Substitutions in a nanobody designed against a bacterial methyltransferase

The target is a methyltransferase from the Terrabacteria group, possibly just one domain of it, with this sequence: MNNKILIRLYIPLIEEEYDIFIPINKRVGTIKQLLEKCISEQNDNGYVLAEDTNLYSKETGKVYDVQLLVKDTDLKNGSRVVLL

The starting design is a nanobody (VHH) of 122 residues: QVQLVETGGGLVQAGGSLRLSCAASGNTFNIDIMGWYRQAPGKQRELVAAIFSEGKTIYADSVQGRFTISRDNAKNAVYLQMNSLTPEDTAVYFCNAYRRSSVSSPRSDTYWGQGTQVTVSS

The two are predicted to dock like this:
């Protein structure tokens, strides 16, 4: 089933980069929350979530609207994304 | 509380240059990342560039090579040198700062300036 895409996620605050699969039928906001939770847990809560972090396209700088489904964005396999 | 004030915006001809400045004041302890974002009318906010306290930088690919972010930690200031400007760079530019949590400041937080208008005419 082709309901996931592979993205490259860079997180500047912890200086880590991940290649991750994300489902296309979920909202961007849901994906962001899950990613932040996983990262916080892996770092013994050293990564403290700020309320107004966003996912940005590395290519264009645009912010991804948390209310859109991933499939309704320009995210695709190989997209480079920054969480900042 | 941190206050961010942007300066240096204005009107410039295509091909021209501008330098934006942003100074942070107030409780500036543990500000880790500073950056520049922009928003054109009717469009979403875009990351332009960010810089860490130790000097590492991030640029959106669309401004790489034309814009340079720099930082003065002693002044808690961040700068954006913008060269080879085009009308597509027209936007309100916002300064941003991120404070990392610590023992003496247990809450991380993000601060925004009010913005400075950059207008690039053909």
């Amino acid at each position: 089933m082709n309901n996931k895409i592979l993205i490259r996620l860079y997180i500047p605050l912890i200086e880590e980069e991940y290649d991750i699969f994300i489902p296309i039928n979920k909202r961007v906001g849901t994906i962001k929350q899950l990613l932040e939770k996983c990262i916080s847990e892996q770092n013994d809560n050293g990564y403290v979530l700020a309320e107004d972090t966003n996912l940005y396209s590395k290519e264009t700088g645009k912010v991804y609207d948390v209310q859109l489904l991933v499939k309704d964005t320009d995210l695709k396999n190989g997209s480079r994304v920054v969480l900042l | 509380q941190v206050q961010l004030v942007e300066t240096g915006g204005g009107l410039v001809q295509a091909g021209g240059s501008l330098r934006l400045s942003c100074a942070a004041s107030g409780n500036t302890f543990n500000i880790d990342i500073m950056g520049w974002y922009r928003q054109a009318p009717g469009k979403q906010r875009e990351l332009v560039a960010a810089i860490f306290s130790e000097g590492k930088t991030i640029y959106a690919d669309s401004v790489q090579g034309r814009f340079t972010i720099s930082r003065d930690n002693a002044k808690n200031a961040v700068y954006l040198q913008m060269n080879s400007l085009t009308p597509e760079d027209t936007a309100v530019y916002f300064c941003n700062a991120y404070r990392r949590s610590s023992v003496s400041s247990p809450r991380s937080d993000t601060y925004w300036g009010q913005g400075t208008q950059v207008t690039v005419s053909s």

Residues are numbered sequentially along each chain, not by an antibody scheme. All structures and outcomes here are predictions from computation, with no experimental test behind them.

The nanobody meets the target with both framework and CDR loops. Framework residues Tyr37, Gln44, Glu46 and Leu47 lie against target Tyr56 and the loop from Gly61 to Val63, while binder Asp61 forms salt bridges with target Lys58 and Arg80. CDR2 covers target Tyr10, Pro12 and Glu15. Binder Ile33, Tyr98 and Arg100 gather around target Leu13, and binder Thr110 and Trp112 hydrogen-bond to target Asp52. Every substitution is made in the binder, on the best design so far, and is compared with that design.

Round 1 changes Asp32 to Tyr in CDR1, and computed binding stays about level. The aspartate only grazes target Leu13, and the tyrosine finds no lasting partner. Elsewhere, binder Ile33 and Tyr98 lose touch with Leu13, while binder Arg100 shifts toward target Tyr47 and Val48, with no net benefit. The starting design stands.

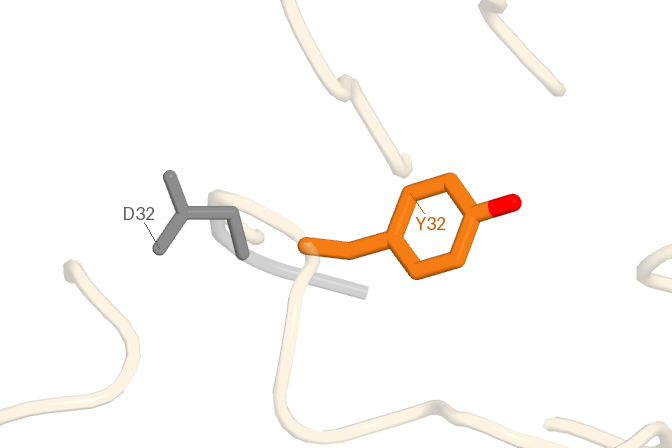
Asp32 to Tyr, with the old binder laid onto the new pose, the old side chain gray and the new one orange; target residues, blue in the close-ups, are too distant to appear. Here and below, any dashes link polar atoms that lie close in one sampled model; the text follows the consensus of the predictions, so the two can differ.

Round 2 takes Thr110 to Asn in CDR3, and computed binding goes down sharply. The threonine both rests against target Asp52 and hydrogen-bonds to it. The variant cannot be placed reliably on the target, so its contacts are unknown. Asparagine can also donate hydrogen bonds, which suggests that threonine's short, branched shape matters. Thr110 stays.

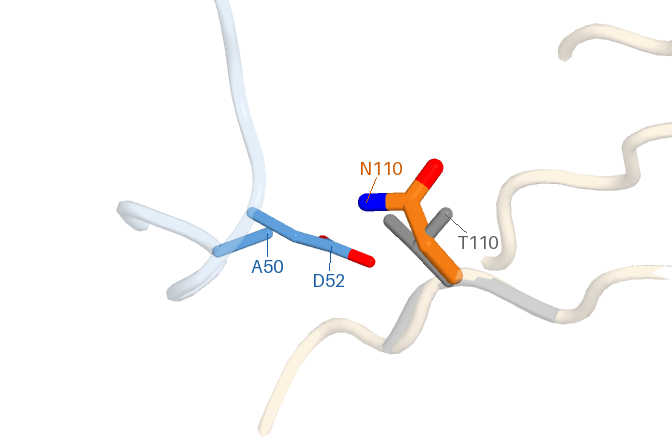
Thr110 to Asn, with the variant laid onto the earlier pose near target Ala50 and Asp52.

In round 3, Tyr98 to Lys in CDR3 makes computed binding go up. The tyrosine lies against target Leu13, whereas the lysine just brushes target Leu84, and binder Ile58 trades target Pro12 for Val82. These contacts do not clearly explain the gain, though a flexible chain may fit here more easily than a rigid ring. Lys98 is carried forward.

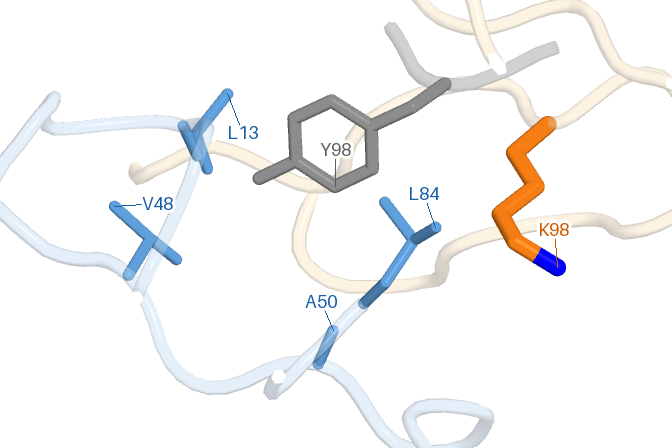
Tyr98 to Lys, with target Leu13, Val48, Ala50 and Leu84.

Round 4 combines Ile33 to Val in CDR1 with Phe52 to Ser in CDR2, and computed binding rises. Ile33 touches target Leu84, while the valine sits against target Pro12 and Leu13. Phe52 had been covering those same two residues; the serine instead contacts target Glu15 and hydrogen-bonds to it. Smaller side chains may let the loops settle around this patch, but this round alone cannot divide the credit. Both substitutions join the best design so far.

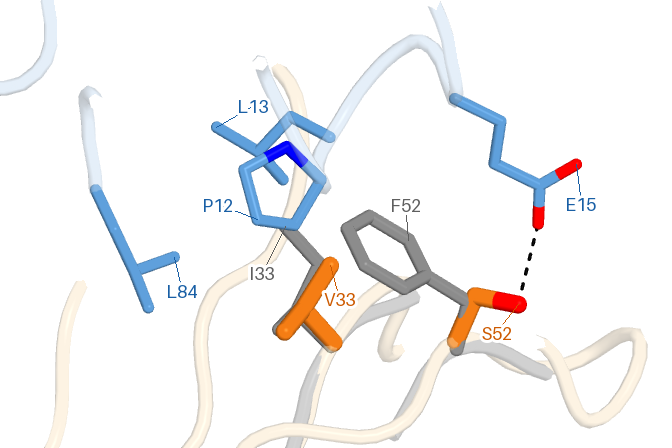
Ile33 to Val and Phe52 to Ser, with the old binder laid onto the new pose beside target Pro12, Leu13, Glu15 and Leu84.

Round 5 returns Val33 to Ile, with little effect on computed binding. Either branched side chain lies against target Pro12 and Leu13. Since restoring isoleucine does not undo the previous gain, that gain probably comes mainly from replacing Phe52. Val33 is retained.

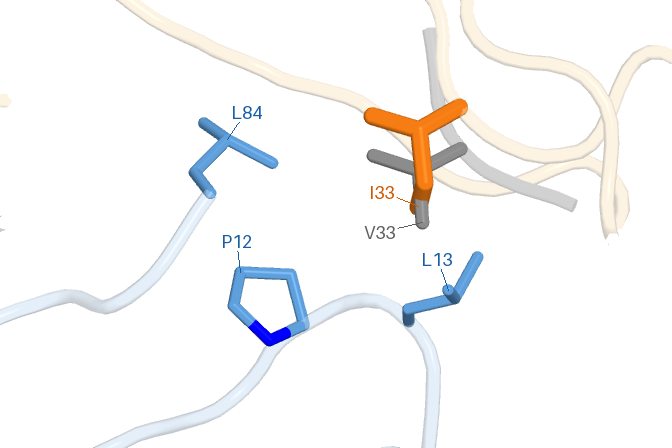
Val33 to Ile, with target Pro12, Leu13 and Leu84.

With Lys98 to Arg in round 6, computed binding holds steady. In the best design so far, the lysine reaches both target Leu13 and Leu84. Arginine keeps Leu13, gives up Leu84 and forms a salt bridge with target Asp52. The new charge pair may simply offset the lost nonpolar contact. Lys98 remains.

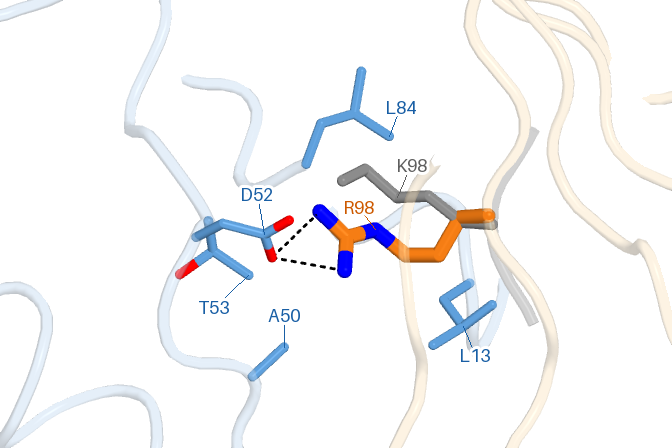
Lys98 to Arg, with target Leu13, Asp52 and Leu84 among the residues drawn.

Round 7 changes Ser52 to Leu and leaves computed binding much as it was. Leucine cannot make the serine's hydrogen bond to target Glu15, but it rests against that residue and target Pro12. The bond therefore looks replaceable, and the drawback of phenylalanine may have been its large ring rather than its nonpolar character. Ser52 is kept.

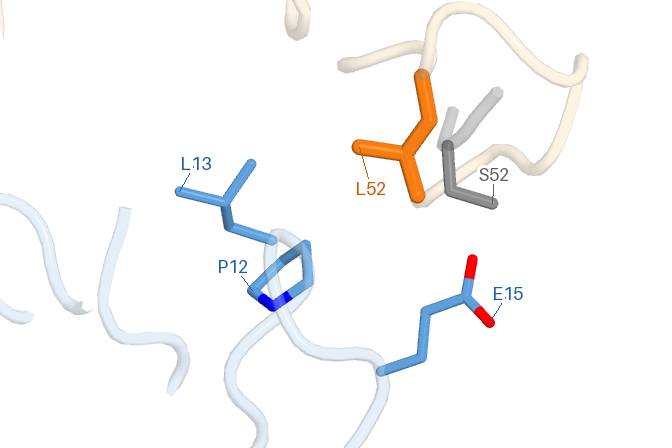
Ser52 to Leu, with target Pro12, Leu13 and Glu15.

Computed binding goes down in round 8, with Ser101 to Tyr in CDR3. The serine hydrogen-bonds to the backbone of target Val48, while the tyrosine makes no consistent contact with the target. Its hydroxyl sits at the end of a much longer side chain and probably cannot take up the same position. The design keeps Ser101.

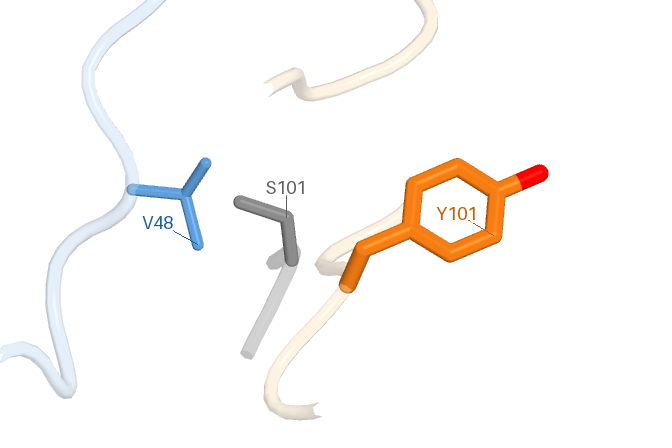
Ser101 to Tyr, with target Val48.

Round 9 tries Ile58 to Tyr in CDR2, and computed binding falls steeply. The isoleucine lies against target Tyr10 and Lys58; the tyrosine touches both and adds target Val82. Those contacts do not account for the drop. One possibility is that the ring is too bulky for a spot beside the backbone hydrogen bonds that join the two proteins. Ile58 stays in place.

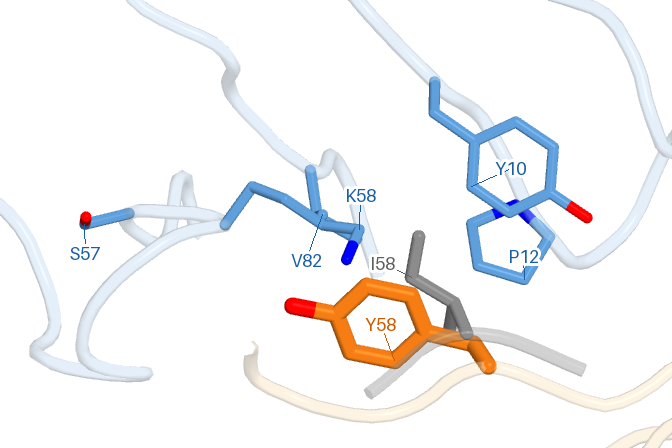
Ile58 to Tyr, with target Tyr10, Pro12, Ser57, Lys58 and Val82.

Ser108 to Pro, the CDR3 substitution of round 10, makes no real difference to computed binding. The serine only skims target Val48 and Ala50, and the proline settles against Ala50. The loop seems to tolerate the stiffer residue without profiting from its small nonpolar contact. Ser108 is retained.

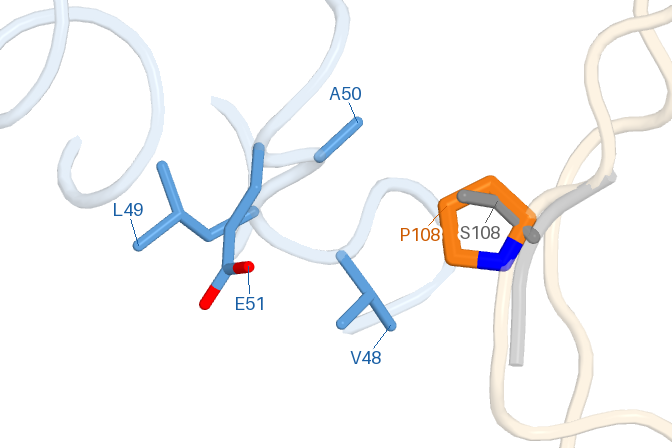
Ser108 to Pro, with target Val48, Leu49, Ala50 and Glu51.

In round 11, Lys98 to Ser sends computed binding far down. Where the lysine spans target Leu13 and Leu84, the serine hardly reaches Leu13. With lysine and arginine comparable, and tyrosine and serine both poorer, the position appears to favor a long, flexible, positively charged side chain. These variants do not separate the value of length from that of charge. Lys98 stays.

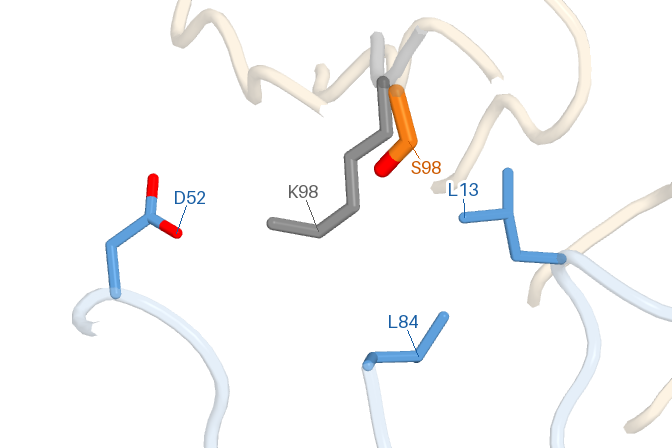
Lys98 to Ser, with target Leu13, Asp52 and Leu84.

Round 12 changes Tyr59 to Phe in CDR2, and computed binding is essentially unchanged. Both residues hydrogen-bond to target Lys58 through their own backbone, so removing the side-chain hydroxyl leaves that link intact. The substitution is not carried forward.

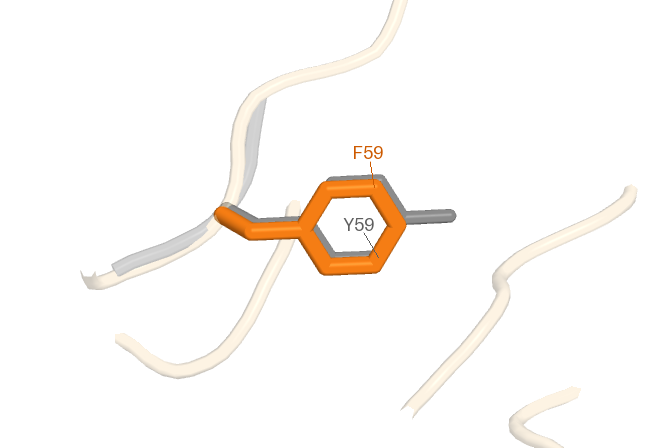
Tyr59 to Phe, with no target residue near enough to draw.

Round 13 takes Tyr59 to Glu, and computed binding again holds level. The backbone bond to target Lys58 persists, and the new negative charge finds no salt bridge. That an acid serves as well as an aromatic ring suggests this side chain contributes little to the interface. Tyr59 remains.

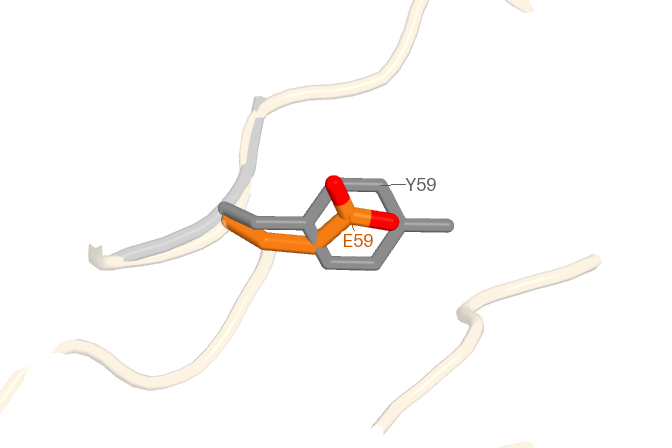
Tyr59 to Glu, with no target residue close enough to be shown.

For Ala50 to Val in CDR2, in round 14, computed binding comes out about the same. Alanine is at the edge of contact with target Leu84, while valine rests against both Leu84 and Pro12. There seems to be room for a slightly larger nonpolar group, but filling it brings no clear advantage. Ala50 is kept.

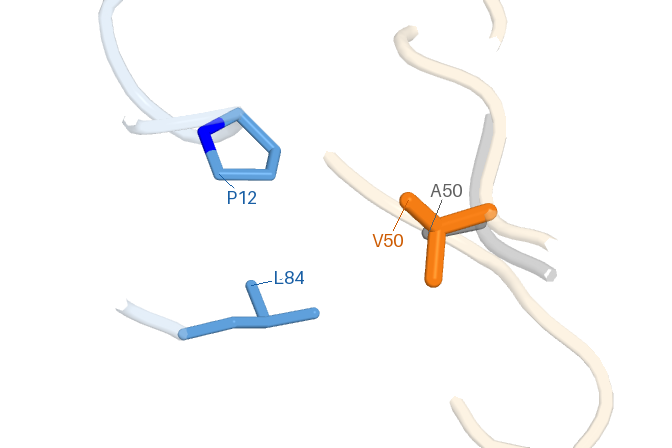
Ala50 to Val, with target Pro12 and Leu84.

Round 15 changes Glu54 to Ser in CDR2, and computed binding goes up. The glutamate presses against target Glu15, putting two negative charges side by side. Serine removes that charge and hydrogen-bonds to Glu15 instead. Relief of the repulsion and the new bond plausibly both help. This variant becomes the best design so far.

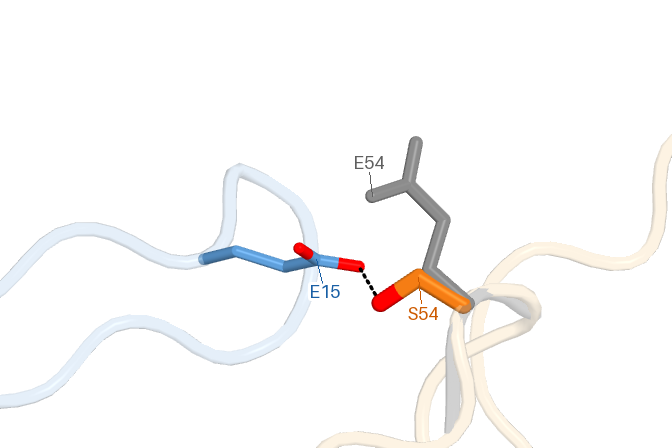
Glu54 to Ser, with target Glu15.

With Ser53 to Ile in round 16, also in CDR2, computed binding shows no clear change. Neither side chain does more than graze target Glu15. Neighboring binder Ser52 exchanges its hydrogen bond to Glu15 for one to the backbone of target Pro12, apparently an even trade. Ser53 stays.

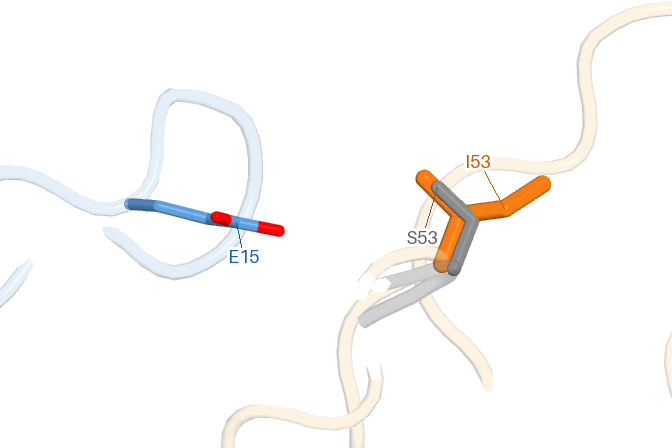
Ser53 to Ile, with target Glu15.

The best design overall is the one from round 15, carrying Ile33 to Val, Phe52 to Ser, Glu54 to Ser and Tyr98 to Lys. Its computed binding is far above that of the starting design, and its interface is predicted with confidence. Its sequence is: QVQLVETGGGLVQAGGSLRLSCAASGNTFNIDVMGWYRQAPGKQRELVAAISSSGKTIYADSVQGRFTISRDNAKNAVYLQMNSLTPEDTAVYFCNAKRRSSVSSPRSDTYWGQGTQVTVSS

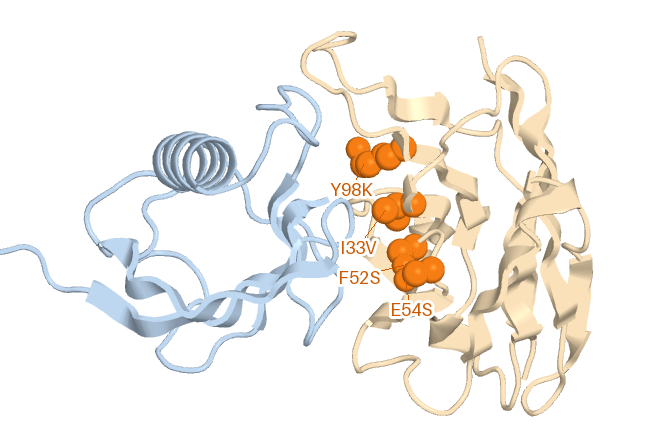
The whole final complex, with the target pale blue, the binder pale orange and the side chains that differ from the start shown as orange spheres.

Against this target, the predictions favor moderately sized side chains around the nonpolar patch of Pro12, Leu13, Val82 and Leu84. Binder position 33 takes valine or isoleucine, position 58 prefers isoleucine to tyrosine, and position 98 does best with lysine or arginine. Beside target Glu15, they favor a neutral hydrogen-bond donor such as serine at binder position 54, and serine or leucine at 52. They also favor keeping binder Ser101 by target Val48 and binder Thr110 against target Asp52.

The framework contacts of binder Tyr37, Gln44, Glu46 and Leu47 with target Tyr56 and Gly61 to Val63 persist in the final design, as do the salt bridges from binder Asp61 to target Lys58 and Arg80, although none of these residues was varied. Binder positions 32, 50, 53, 59 and 108 tolerate the substitutions tried. The predictions argue against an acid facing target Glu15, aromatic rings at binder positions 52, 58, 98 and 101, a short side chain at 98, and asparagine at 110.